User: The target is a putative pre-16S rRNA nuclease from bacteria. What is the site like for this 64-residue minibinder?

Target: MRILGIDFGKKRVGLSLTDEKGMMAFPHGVYENDFTLLKRVVALINEKGVGEIVIGHSLDKAGKPNEIHKRVEEFVTDLTLETGLPIHLEPEQYTTQAALRIQGRNAMTDAAAATLILENFITRHKNN

Starting binder: HLSPAERERRERLRREYDAAMFVYPVLMPALRGPRAGKLTPQQRALVEHAAEQYRRRIERTAAQ

Predicted complex (target, then binder):
């Protein structure tokens, strides 16, 4: 089954998917973080046969919870209720997405960040 | 003339190459761009590690 990677941002959400065996991550695209986000992500999950979800998010500064963290928690709750799939949160303090944020955010960096989040998850959990 | 297994292998390599060619150019501006000096040592190490992994992937898959 595929794994879905999500770089959850305030305005946009970067997306990545694995192959059917969950072994290699690919950039997928970017969705707007608006009212339709949950429905669109659930539709993607069903279309691609996703069995696991990995979400990374940017911490503000000093690793403290912020407004985006609260929105991620709400999204995780809603997504769990809609899909029943396991959702993993990647530790942000050691992710490359925080470093990429210094360079600015756009569609390419958002999709790339989502791919990196998923690659890190695969490396830590599939390789042991 | 390719077997189904060989066709699948070549397609997987092409997808791996394409993904790396998408991600690697995003990492290089973080290391070499105008804001590279703003990276902490830890952030720089993370980006360098990721860049090296994708560089190796490109080289490996391009050699096909």
């Amino acid at each position: 089954m595929r794994i879905l990677g999500i770089d959850f941002g305030k305005k946009r959400v970067g997306l990545s998917l694995t192959d059917e065996k969950g072994m290699m991550a690919f950039p997928h695209g970017v969705y707007e973080n608006d009212f339709t986000l949950l429905k669109r992500v659930v539709a993607l999950i069903n279309e691609k046969g996703v069995g696991e979800i990995v979400i990374g998010h940017s911490l503000d500064k000093a690793g403290k919870p912020n407004e985006i963290h609260k929105r991620v928690e709400e999204f995780v709750t809603d997504l769990t209720l809609e899909t029943g799939l396991p959702i993993h949160l990647e530790p942000e303090q050691y992710t490359t997405q925080a470093a990429l944020r210094i360079q600015g955010r756009n569609a390419m960096t958002d999709a790339a960040a989502a791919t990196l989040i998923l690659e890190n998850f695969i490396t830590r959990h599939k390789n042991n | 003339h390719l077997s189904p297994a060989e066709r699948e292998r070549r397609e997987r390599l092409r997808r791996e190459y394409d993904a790396a060619m998408f991600v690697y150019p995003v990492l290089m501006p973080a290391l070499r761009g105008p804001r590279a000096g703003k990276l902490t040592p830890q952030q720089r190490a993370l980006v360098e590690h990721a860049a090296e992994q994708y560089r190796r992937r490109i080289e490996r898959t391009a050699a096909q």

Expert: The site combines target residues M24 to P27 with a mostly helical stretch from Y94 to E119, and mixes hydrophobic and polar side chains. All structures and outcomes here are computed, not measured.

User: What does the first step, A30F in the binder's helix 1, do?

Expert: Predicted affinity falls. Neither the starting binder nor the variant is placed reliably on the target, so contacts cannot explain why.

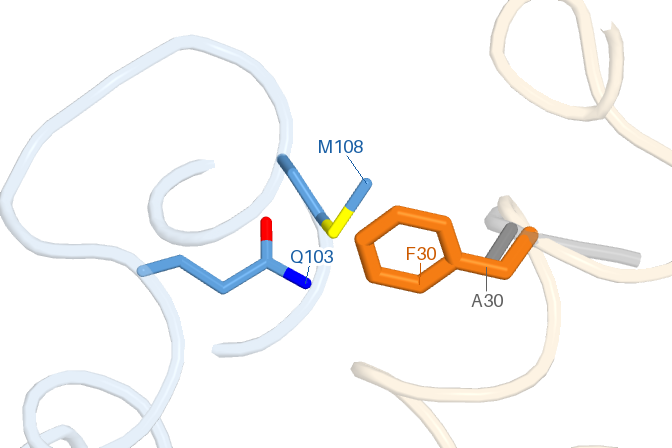
A30F near target Q103 and M108, with the old side chain gray, the new one orange and target residues blue. Throughout, dashed lines are the polar contacts of just the one model drawn; the text counts only contacts that most of the models share.

User: What about E16M in helix 1, L39F in a loop and Y54H in helix 3 together?

Expert: Predicted affinity is about the same, and the substitutions are not kept. The binding mode stays uncertain, and their separate effects are unknown.

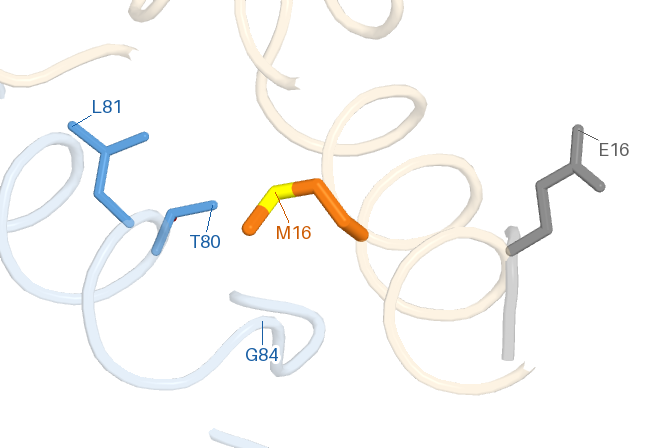
E16M with target T80, L81 and G84.

User: And E16R alone?

Expert: This substitution is computed to be unfavorable. It reverses a negative charge, but neither side chain has a dependable partner on the target.

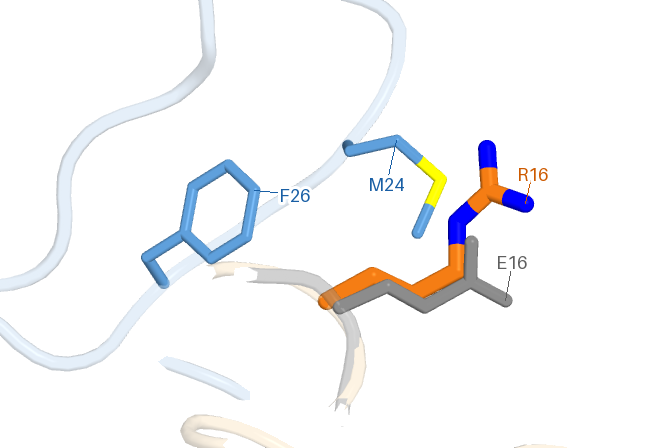
E16R beside target M24 and F26.

User: How does A36F in helix 2 fare?

Expert: Predicted affinity is lower. A methyl group grows into an aromatic side chain, and the binder's placement remains unresolved.

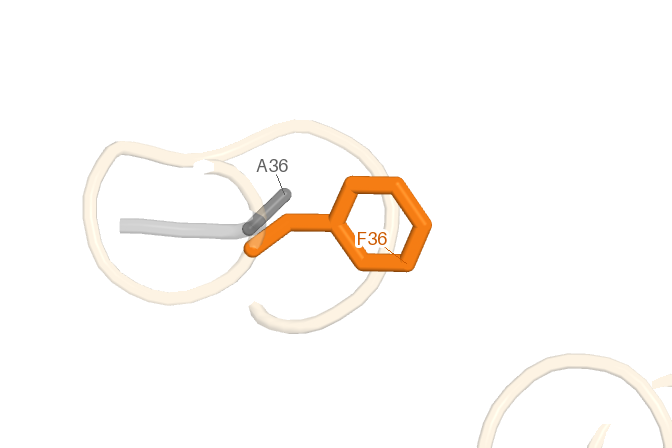
A36F, with no target residue near enough to draw.

User: What follows from R57P in helix 3?

Expert: It is predicted to destabilize the complex. Proline lacks a backbone amide hydrogen and may disrupt the helix, though there are no trustworthy contacts to compare.

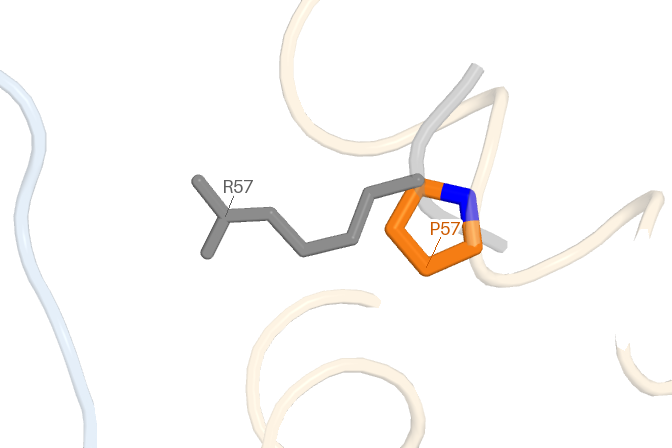
A close-up of R57P on the binder.

User: Suppose F22Y in helix 1 comes with L39M and Y54R?

Expert: Predicted affinity falls. With the docking still uncertain, the cost could lie with the added hydroxyl, the more flexible loop side chain or the new charge.

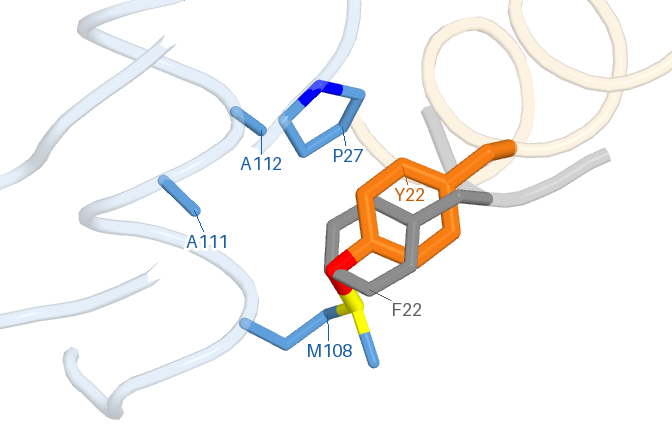
F22Y among target P27, M108, A111 and A112.

User: And E16A, V23S and L27M, all in helix 1?

Expert: The combination is computed to be unfavorable. It removes a charge and replaces two branched hydrophobic side chains, but no clear interface shows which change matters.

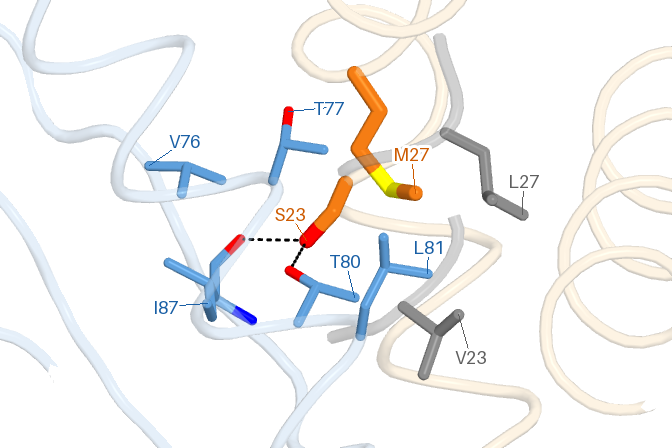
V23S and L27M with target V76, T77, T80, L81 and I87.

User: What does E16V do?

Expert: Predicted affinity is lower. Valine suits helices poorly, but helix-friendly arginine also loses here, and the uncertain structures offer no shared explanation.

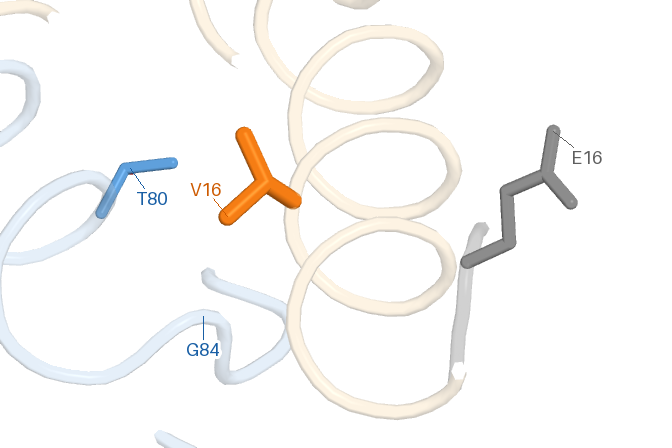
E16V near target T80 and G84.

User: How about A36L?

Expert: It is predicted to destabilize the complex, so the starting binder remains the best design so far. Since phenylalanine also loses, this position may disfavor hydrophobic bulk, although no reliable contacts back that inference.

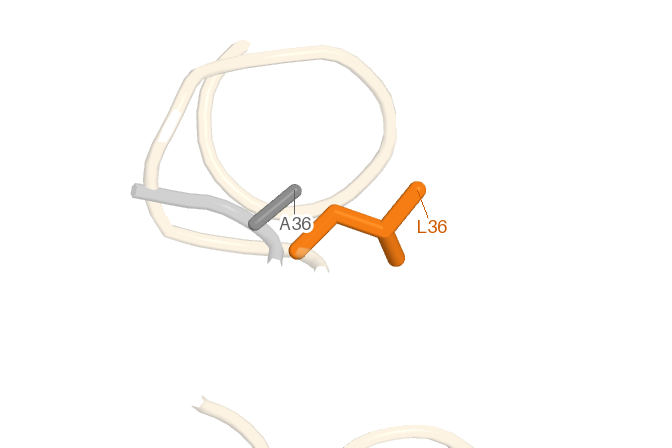
A36L, with no target residue within drawing range.

User: What happens with R35K in helix 2?

Expert: Predicted affinity rises, making this the best design so far. The binder now has a well-defined placement, in which K35 lies against target I102 and hydrogen-bonds to its backbone. Lysine plausibly suits this spot because its hydrocarbon stem can cover isoleucine while its amine reaches a carbonyl. Why arginine does worse is unclear.

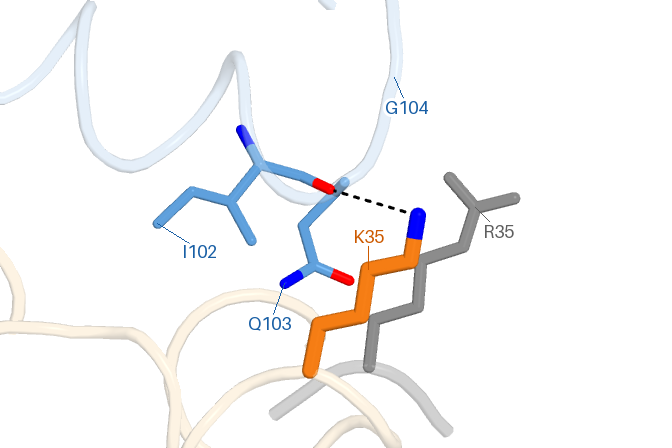
R35K beside target I102, Q103 and G104.

User: With K35 carried forward, what does A30F do?

Expert: Predicted affinity falls sharply. Binder A30 only grazes target A99, L100 and Q103, and with phenylalanine the binder no longer docks convincingly. The ring may not fit this particular arrangement, and alanine stays.

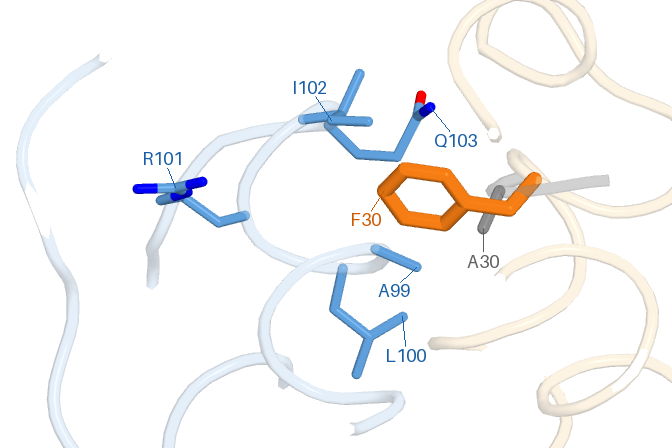
A30F with target residues A99 to Q103.

User: And P29E in helix 1?

Expert: Predicted affinity is much higher, and this becomes the best design so far. Where proline merely brushes target Q103, glutamate rests against it, and the backbone of binder A30 gains a hydrogen bond to Q103. Removing proline may let the helix settle more favorably here. The gain comes despite binder V23 losing contact with target L116, and binder Q42 with target Y94.

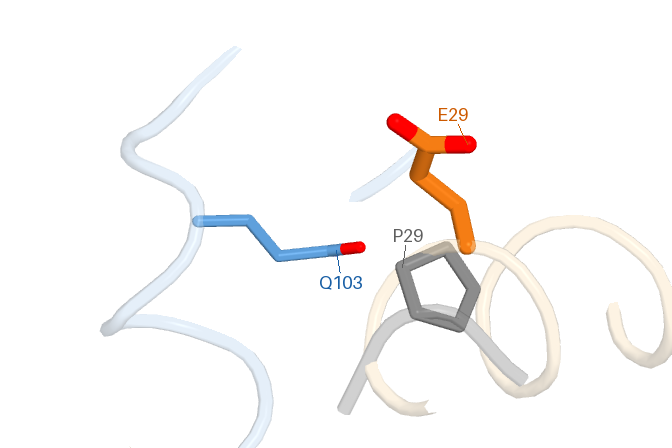
P29E next to target Q103.

User: How does A30F fare with both E29 and K35 present?

Expert: It is computed to be strongly unfavorable and is dropped. Binder A30 sits against target Q103 and hydrogen-bonds to it through the backbone, whereas the F30 variant has no dependable binding mode. The ring may disturb that close fit in this background.

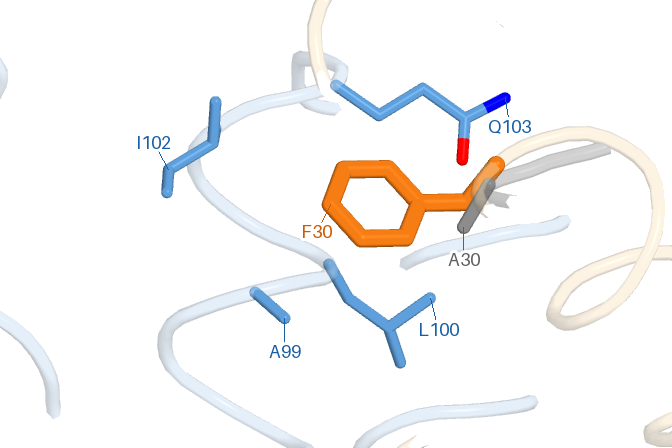
A30F alongside target A99, L100, I102 and Q103.

User: What if one step combines P25N, A30F and R32E in helix 1?

Expert: Together they are predicted to stabilize the complex, and all three enter the best design so far. Binder F30 nestles against target A99, L100, I102 and Q103, trading alanine's backbone hydrogen bond for broader, largely hydrophobic contact. Binder positions 25 and 32 make no lasting target contact before or after.

Elsewhere, binder E16 replaces R15 against target F26, binder V23 shifts from target A112 to L116, and binder E29 loses its packing with Q103. Binder L46 gains a backbone hydrogen bond to target T96. Since A30F alone loses, its companions may reshape the helix to accommodate the ring, perhaps through loss of the proline, but no single substitution can take the credit.

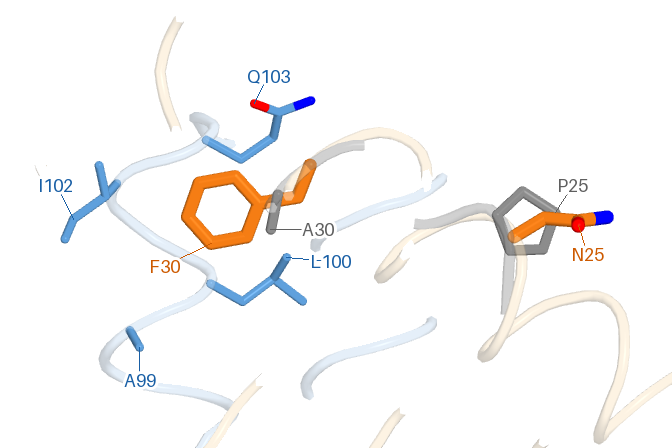
A30F and P25N with target A99, L100, I102 and Q103.

User: What does F22V do to that design?

Expert: Predicted affinity is far lower, so F22 stays. Its ring lies among target P27, M108, A111 and A112, bridging the strand and helical parts of the site. Valine is probably too short to span them, and the binder's placement becomes uncertain.

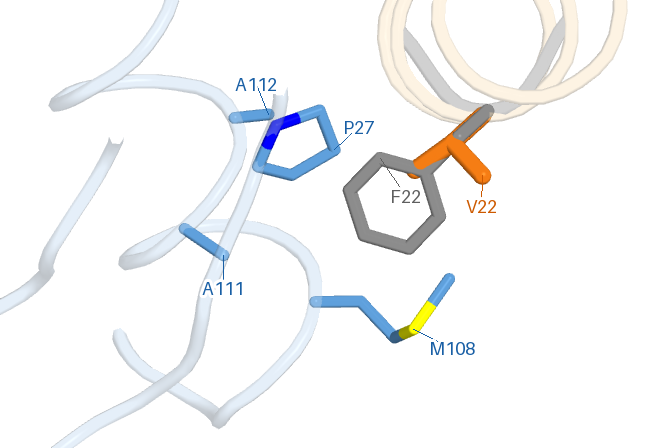
F22V with target P27, M108, A111 and A112.

User: And R15S in helix 1?

Expert: Predicted affinity is essentially unchanged, and R15 is retained. Both arginine and serine only skim target F26, which may explain why length and charge matter little here.

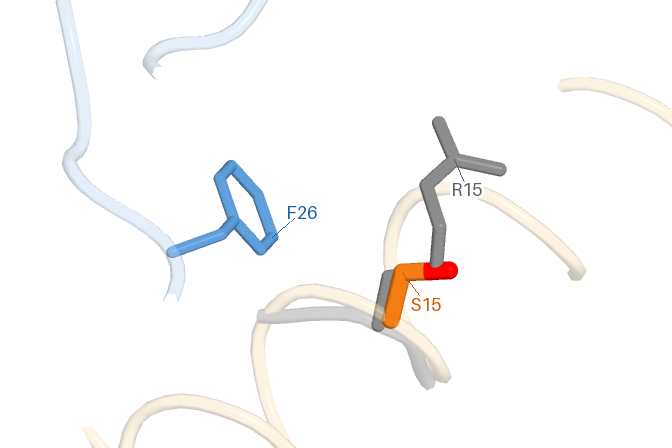
R15S near target F26.

User: What about K35E?

Expert: The substitution is computed to be unfavorable and is not kept. Binder K35 now lies along target I102 and Q103 and hydrogen-bonds to the Q103 backbone. Glutamate keeps only the packing with Q103, probably because it is shorter and its carboxylate cannot donate a hydrogen bond to a carbonyl.

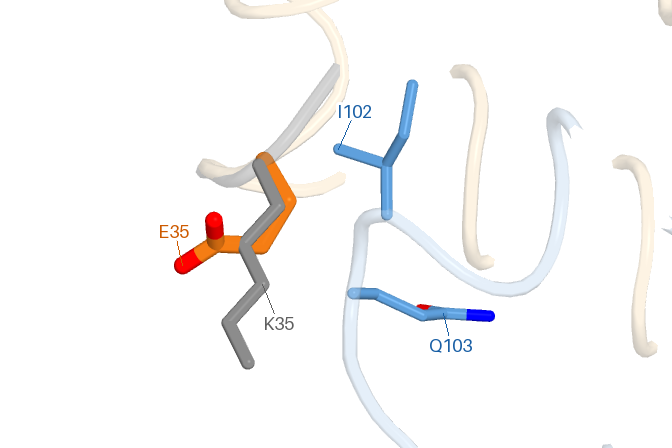
K35E beside target I102 and Q103.

User: Which design is best overall?

Expert: The one carrying P25N, P29E, A30F, R32E and R35K. Its predicted affinity is far higher than the starting binder's, and its interface is modelled with confidence.

Final binder: HLSPAERERRERLRREYDAAMFVYNVLMEFLEGPKAGKLTPQQRALVEHAAEQYRRRIERTAAQ

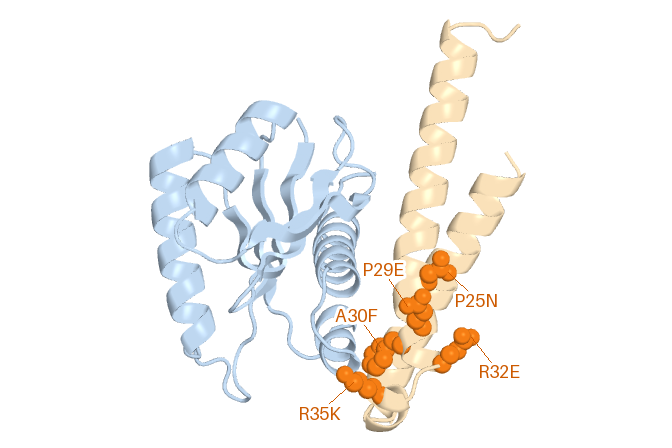
The final complex, with the target pale blue, the binder pale orange and side chains that differ from the start as orange spheres.

User: What does this target want from a binder?

Expert: The predictions favor a hydrophobic face on helix 1. It has a large aromatic residue at binder position 22 between target P27 and A112, and another at 30 against A99 to Q103, the latter favored only alongside N25 and E32. They also favor glutamate over proline at 29, and lysine at 35 to reach the target backbone.

Other modelled contacts are less well tested. Binder V23 and V26 cover target L116 and L100, while binder E16 and A19 meet target F26. In helix 3, L46 and A50 line target Y94 to T96, Y54 touches target L116, and R57 forms a salt bridge with target E119.

The predictions argue against shrinking F22 to valine, making position 35 acidic or introducing F30 alone. In the starting background, they also disfavor proline at 57, hydrophobic bulk at 36, and arginine or valine at 16.